Sequence substitutions in a minibinder against a bacterial DUF2023 protein

The target is a bacterial DUF2023 domain-containing protein, and the sequence used may be just one domain of it: MEVFVHHIYEYEKGIRNLVLHTTSDENMHLIIGKLNNRGIAYKIYEIGRGRINVFFGSPECVEVIERIGKRNLVDYTPEEDFMLGIMLGYDRRRQCERYLNLKNSFSKTA

The starting design is a minibinder of 71 residues: SDEEFEKYLESLDKEELVEVKIKLLKEIIEILRKIADNEGDKEALIKKLDEKLDRFDIFMQFLARRRKKNQ

The predicted pose of the binder on its target:
Amino acid sequence: MEVFVHHIYEYEKGIRNLVLHTTSDENMHLIIGKLNNRGIAYKIYEIGRGRINVFFGSPECVEVIERIGKRNLVDYTPEEDFMLGIMLGYDRRRQCERYLNLKNSFSKTA
Amino acid sequence: SDEEFEKYLESLDKEELVEVKIKLLKEIIEILRKIADNEGDKEALIKKLDEKLDRFDIFMQFLARRRKKNQ
């Protein structure tokens, strides 16, 4: 919960526009309560084994997550993975390299 | 310009801002696809990619500033 509260602080200060927080589903009601009290948009996916992925942040970012509509990140396409990484605020160069590497692996197998 | 882009963003409602974000992401992804598929001039594509990434950063900073104003 300390990490989750710190991420809320970072979002409200404008340091982050989208956060992905992975935690036990035991925390779901507390997380929903805190996000609702602060008027922060979110989408929660149950990912099995008592775990949840909580996406929260700007409504614009959360809507992109909802349009992807996939419970598990392993099912994201290279394009969806890129969109997520950029929205999470990861290093732009690293995300571009990651995308190109994923596409090059597919080219090699052909 | 960056100032003109920010002024444009200020005129948009939430749904319109979502569409702008999706459009920017799709443009960036299309450039990356062309680089990966060796379509066109790679140096020109990389320059265009950098320009689009900078614009996306301006957009995301705009959202962060708007959030601070509303507090």

The site on the target is mostly helical. At one end, a loop carrying G14, R16 and N17 lies beside Y11. Next comes the stretch from S58 to R67, where acidic E60 and E63 sit among nonpolar P59, C61 and V64. Beyond it, F82, M83, I86, M87, C96, Y99 and L100 form a largely hydrophobic surface, with charged E79, R92 and K103 nearby. The binder lays its second and third helices across this site. Both chains have an R67, so that name always comes with its chain.

Nothing here is measured: the structures are computed, and the effect of each substitution is inferred from how a structure prediction rates the interface. Each variant is made from, and compared with, the best design so far, called the parent.

1. L to A at position 32, in the binder's second helix, is expected to hurt, and the starting design remains the parent. Binder L32 rests against target F82, C96 and Y99, a hydrophobic cluster well suited to leucine. Alanine offers only a methyl group and probably leaves that surface poorly covered. The variant cannot be placed on the target with confidence, however, so its contacts are unknown.

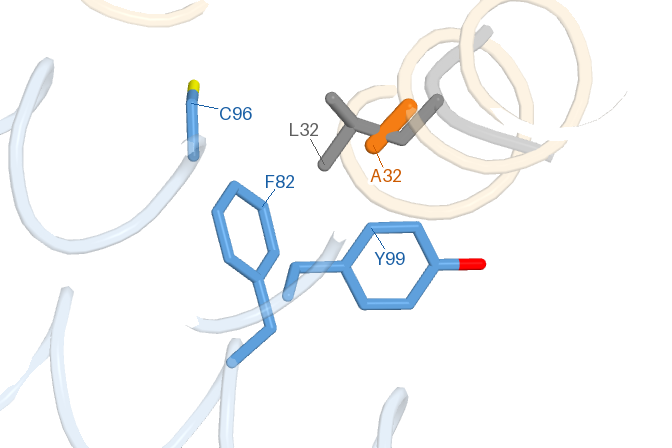
L to A at binder position 32, with the old side chain in gray, the new one in orange, and target F82, C96 and Y99 in blue. The close-ups each come from a single predicted structure, whose polar contacts are dashed; a bond that most other predictions lack is treated as absent in the text.

2. I to V at position 22, also in the second helix, has a neutral predicted effect and is not kept. Binder I22 lies against target R67, whereas valine, one carbon smaller, only grazes target V64 and R67. The interface seems to tolerate slightly looser packing here.

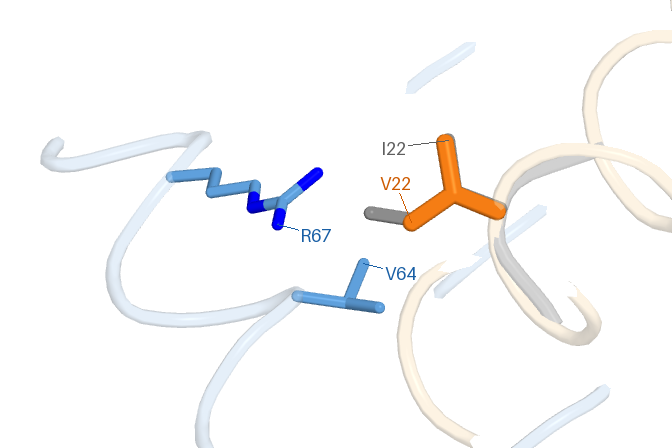
I to V at binder position 22, with target V64 and R67.

3. M to V at position 60, in the third helix, leaves predicted binding about the same, and the parent stands. Binder M60 packs against target N17 and C61 and makes a backbone hydrogen bond to N17. The shorter valine hardly reaches N17. Elsewhere, binder L53 gains a backbone hydrogen bond to target R92, while binder A36 loses touch with target K103. These changes may offset each other, or the methionine contacts may contribute little.

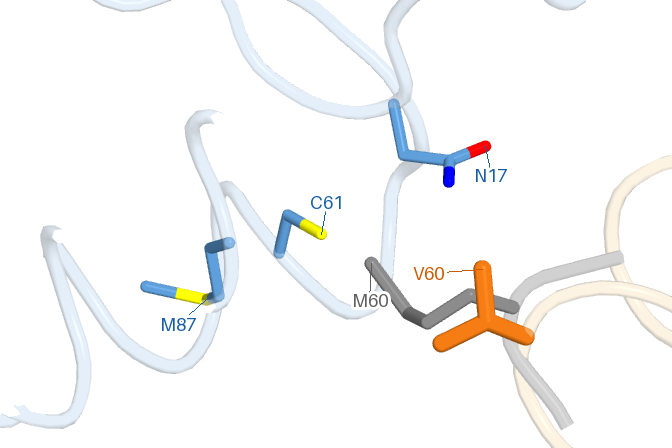
M to V at binder position 60, with target N17, C61 and M87.

4. L to F at position 53, in the third helix, is predicted to stabilize the complex greatly, and this variant becomes the parent. Leucine packs against target R92, and phenylalanine reaches both R92 and C96. A broad, flat ring can lie along an arginine side chain and may fill the space at this edge of the hydrophobic surface more completely. Contacts along the second helix shift too. Binder I22 gains target V64, binder I29 trades target M83 for Y99, and binder I35 and A36 lose their packing against target L100 and K103, respectively.

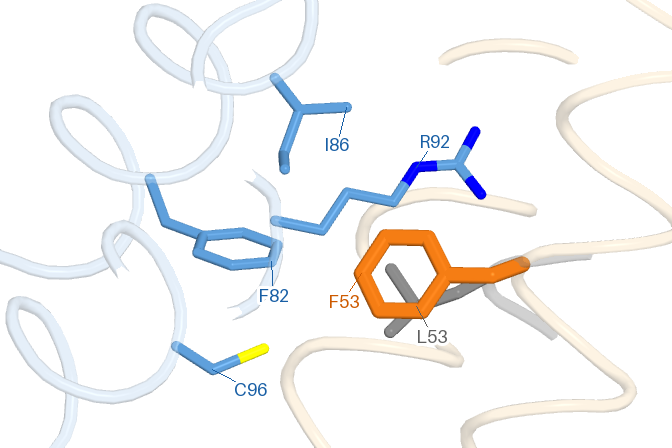
L to F at binder position 53, with target F82, I86, R92 and C96.

5. For A to K at position 64, in the third helix, the predicted effect is positive, and the lysine is carried forward. In the parent, binder A64 has no consistent contact with the target. Lysine is long enough to reach the target loop and donate a hydrogen bond to the backbone of G14. Glycine leaves its backbone accessible, and this added bond plausibly accounts for the gain.

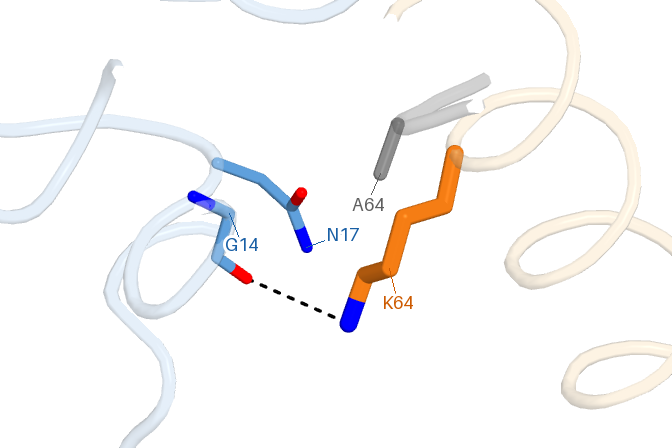
A to K at binder position 64, with target G14 and N17.

6. With F to V at position 56, in the third helix, the variant is predicted to bind more weakly and is set aside. Binder F56 sits against target I86, a good hydrophobic match, but valine only skims I86 and R92. The hydrogen bond from binder K64 to target G14 also disappears. Target E60 gains packing from binder L17 and a salt bridge from binder R66, which apparently do not make up for the losses.

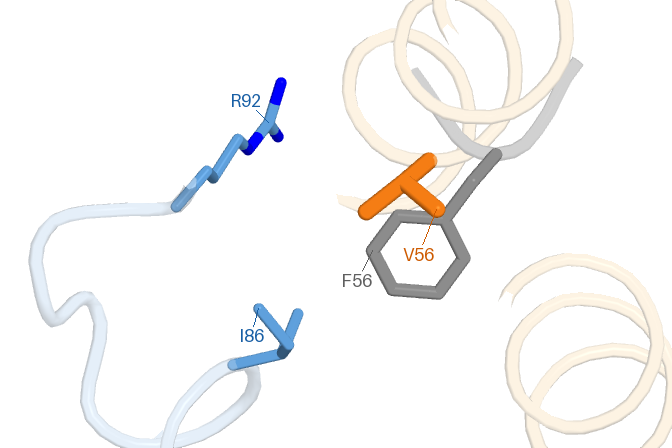
F to V at binder position 56, with target I86 and R92.

7. E to L at position 19, in the second helix, is predicted to destabilize the complex, so glutamate stays. Binder E19 forms a salt bridge with target R67. Leucine has no charge to pair with the arginine and makes only marginal contact with it. The lost charge pairing is the likely cost.

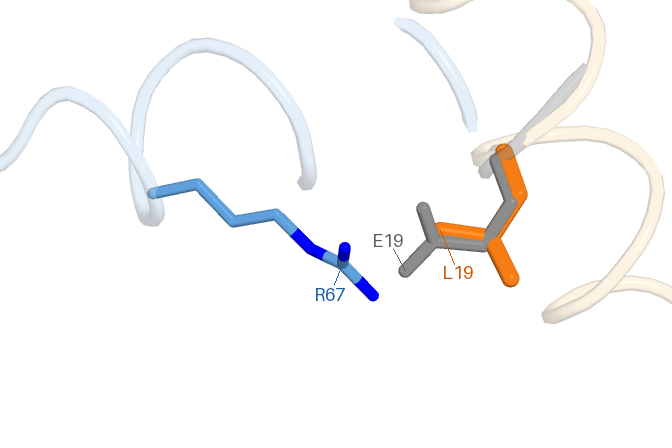
E to L at binder position 19, with target R67.

8. F to Y at position 53 has a strongly negative predicted effect, and the parent keeps phenylalanine. Binder F53 packs against target R92 and C96, and tyrosine differs only by a hydroxyl at the tip of the ring. That group may lack room, or may be buried without a hydrogen-bond partner. Both ideas are conjecture, because the prediction gives no reliable arrangement for this complex.

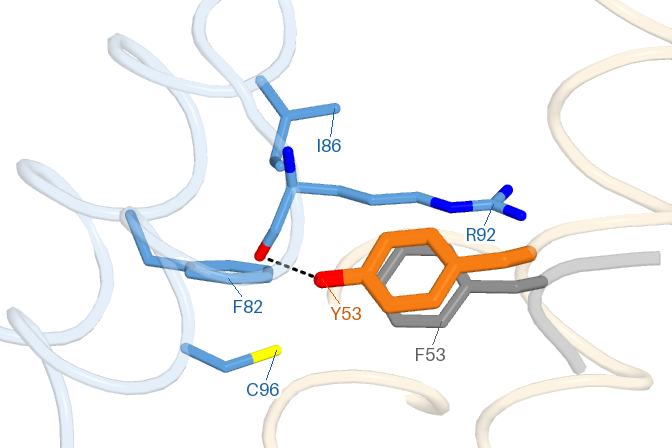
F to Y at binder position 53, with target F82, I86, R92 and C96.

9. L to V at position 32 is expected to hurt a great deal and is not kept. Leucine contacts target F82, C96 and Y99. Valine, which is shorter and branches closer to the backbone, keeps C96 and picks up L100 but loses the aromatic residues. At the far end of the interface, binder R67 also loses its hydrogen bond to target N17. In this parent, the longer reach of leucine appears important for seating the second helix.

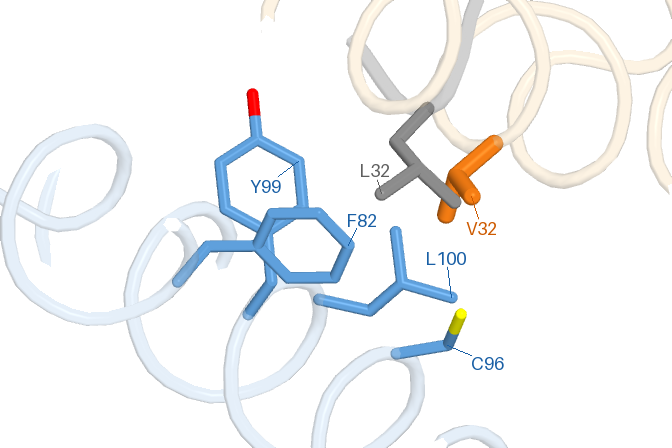
L to V at binder position 32, with target F82, C96, Y99 and L100.

10. For R to G at position 67, late in the binder's third helix, the predicted effect is negative, and arginine is retained. Binder R67 lies against target Y11 and hydrogen-bonds to target N17, whereas glycine makes no lasting contact. The substitution probably removes an anchor at the loop end of the site, and the flexibility of glycine may also loosen the helix.

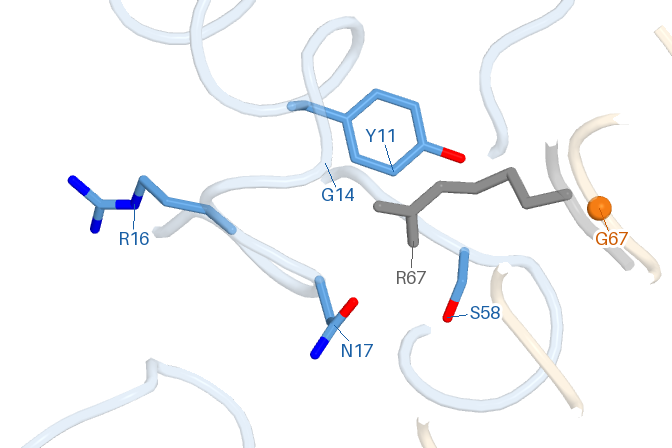
R to G at binder position 67, with target Y11, G14, R16, N17 and S58.

11. With F to L at position 53, which restores the starting residue, the variant is predicted to bind much more weakly, and the parent is unchanged. Like phenylalanine, leucine here packs against target R92 and C96. It even adds a backbone hydrogen bond to R92, and binder D54 gains a salt bridge to the same arginine. Meanwhile, binder I29 loses target Y99 and binder L63 loses target E60. The local contacts do not explain so large a drop. Read alongside variant 4, the result suggests that the size and shape of the ring matter more than simply touching C96.

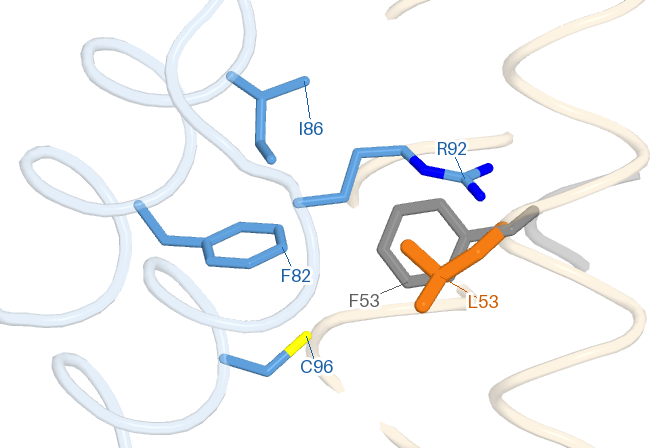
F to L at binder position 53, with target F82, I86, R92 and C96.

12. R to N at position 33, in the second helix, is expected to help, and this variant is the new parent. Binder R33 only brushes target Y99, while asparagine both packs against it and forms a hydrogen bond with it. A compact amide seems to fit beside this tyrosine better than a long, charged side chain does. The gain comes even though binder E15 now lies near target E63, bringing like charges together.

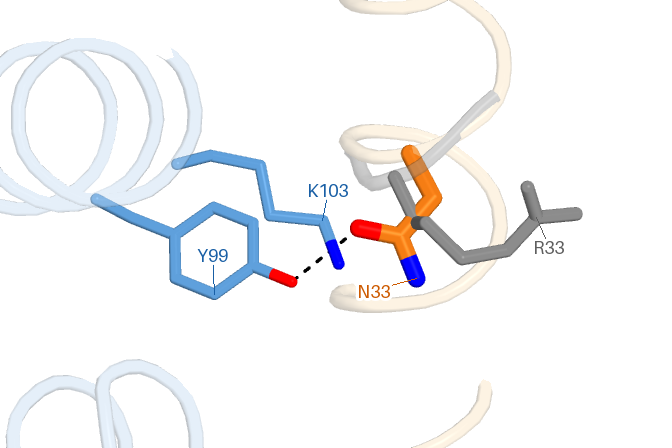
R to N at binder position 33, with target Y99 and K103.

13. K to L at position 21, in the second helix, and L to I at position 63, in the third, are together predicted to stabilize the complex, and both are carried forward. Binder K21 packs against target E60 and C61 without forming a salt bridge. Leucine keeps those contacts and adds target V64, while position 63 rests against target E60 both before and after. Elsewhere, binder L25 gains packing against target M87, and binder R67 gains a hydrogen bond to target S58. A nonpolar side chain beside C61 and V64 is a plausible benefit, but neither substitution is tested alone, so the credit cannot be divided.

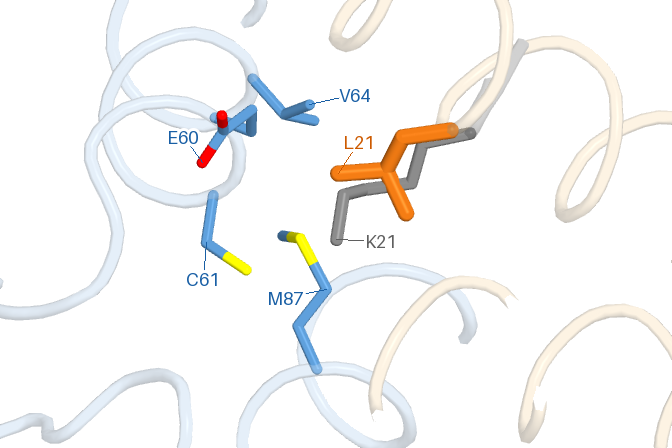
K to L at binder position 21, with target E60, C61, V64 and M87.

14. K to S at position 14 and L to V at position 32, both in the second helix, together leave predicted binding essentially unchanged, and neither is kept. Binder K14 packs against target P59 and forms a salt bridge with target E63, and serine does neither. Valine at 32 again loses target F82 and gains L100, but this time holds Y99 as well as C96. Binder N33 gains a hydrogen bond to target K103, binder A36 and M60 gain packing against target L100 and C61, respectively, and binder F53 loses target C96. The contrast with variant 9 shows that the effect of a substitution depends on the surrounding sequence. Retaining Y99 may soften the cost of valine, but the parent has changed and position 14 changes too, so the cause is not isolated.

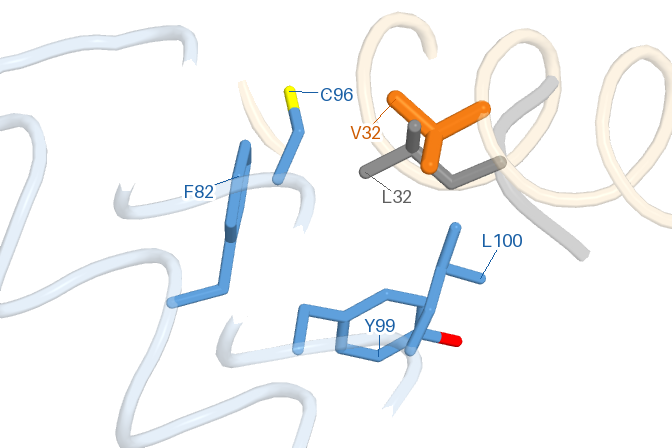
L to V at binder position 32, with target F82, C96, Y99 and L100.

15. A to G at position 36, in the second helix, is expected neither to help nor to hurt, and alanine stays. Either residue makes only glancing contact with target L100, so the methyl group appears to add little at this margin of the interface.

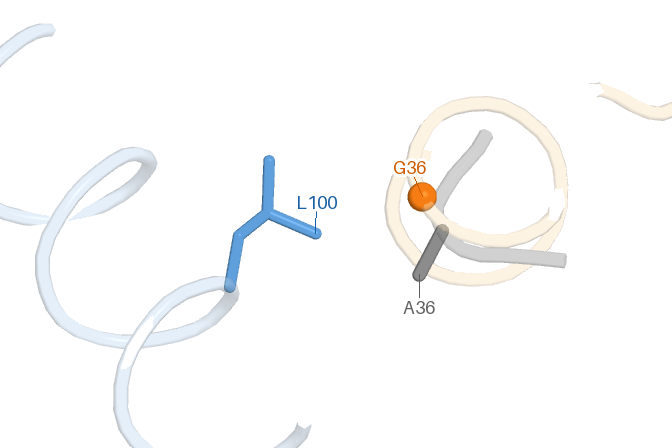
A to G at binder position 36, with target L100.

16. K to N at position 26, in the second helix, makes no appreciable difference to predicted binding and is not adopted. Binder K26 has no persistent partner on the target, and asparagine comes only just within reach of target M83. Neither side chain seems to do much at the interface.

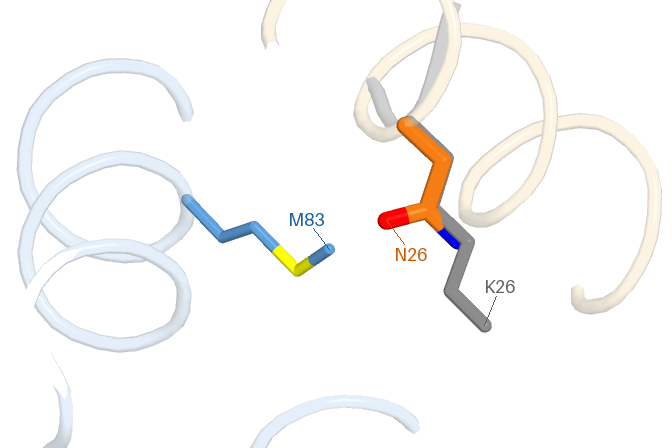
K to N at binder position 26, with target M83.

The best design overall is variant 13, which has a confidently modelled interface and is predicted to bind much more tightly than the starting design. It carries K to L at position 21, R to N at 33, L to F at 53, L to I at 63 and A to K at 64.

Its sequence is: SDEEFEKYLESLDKEELVEVLIKLLKEIIEILNKIADNEGDKEALIKKLDEKFDRFDIFMQFIKRRRKKNQ

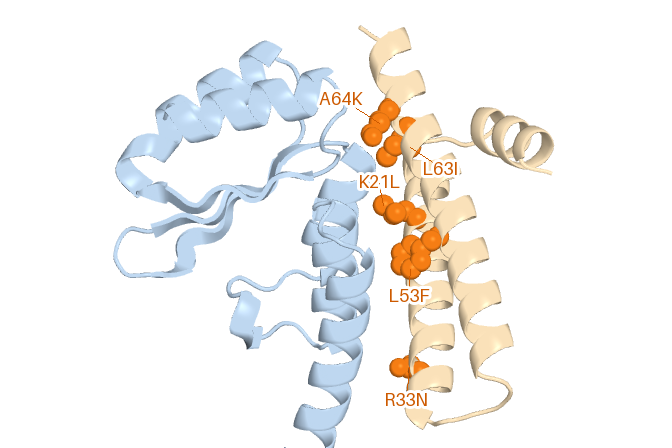
The whole final complex, with the target in pale blue, the binder in pale orange, and the side chains that differ from the start as orange spheres.

Against this target, the predictions favor well-fitted nonpolar side chains on the hydrophobic surface. The clearest preference is for phenylalanine at binder position 53, against target I86, R92 and C96. Phenylalanine at 56 covers target I86, and leucine at 32 spans target F82, C96 and Y99. Binder L25, I28 and I29 complete this face in the model, although no variant tests them. Leucine at 21 and isoleucine at 63, both beside target E60, are favored as a pair.

Around that core, the predictions favor polar side chains matched to particular partners: glutamate at 19 for target R67, asparagine at 33 for target Y99, lysine at 64 for the backbone of target G14, and arginine at binder position 67 for target Y11 and S58. The substitutions tried at 22, 26, 36 and 60 make little difference.

The predictions argue against leucine or tyrosine at 53, valine at 56, leucine in place of the charge at 19, and glycine at binder position 67. Shortening the side chain at 32 is also risky: it is expected to hurt whenever it is tried alone, and valine is tolerated only in a later parent alongside another substitution.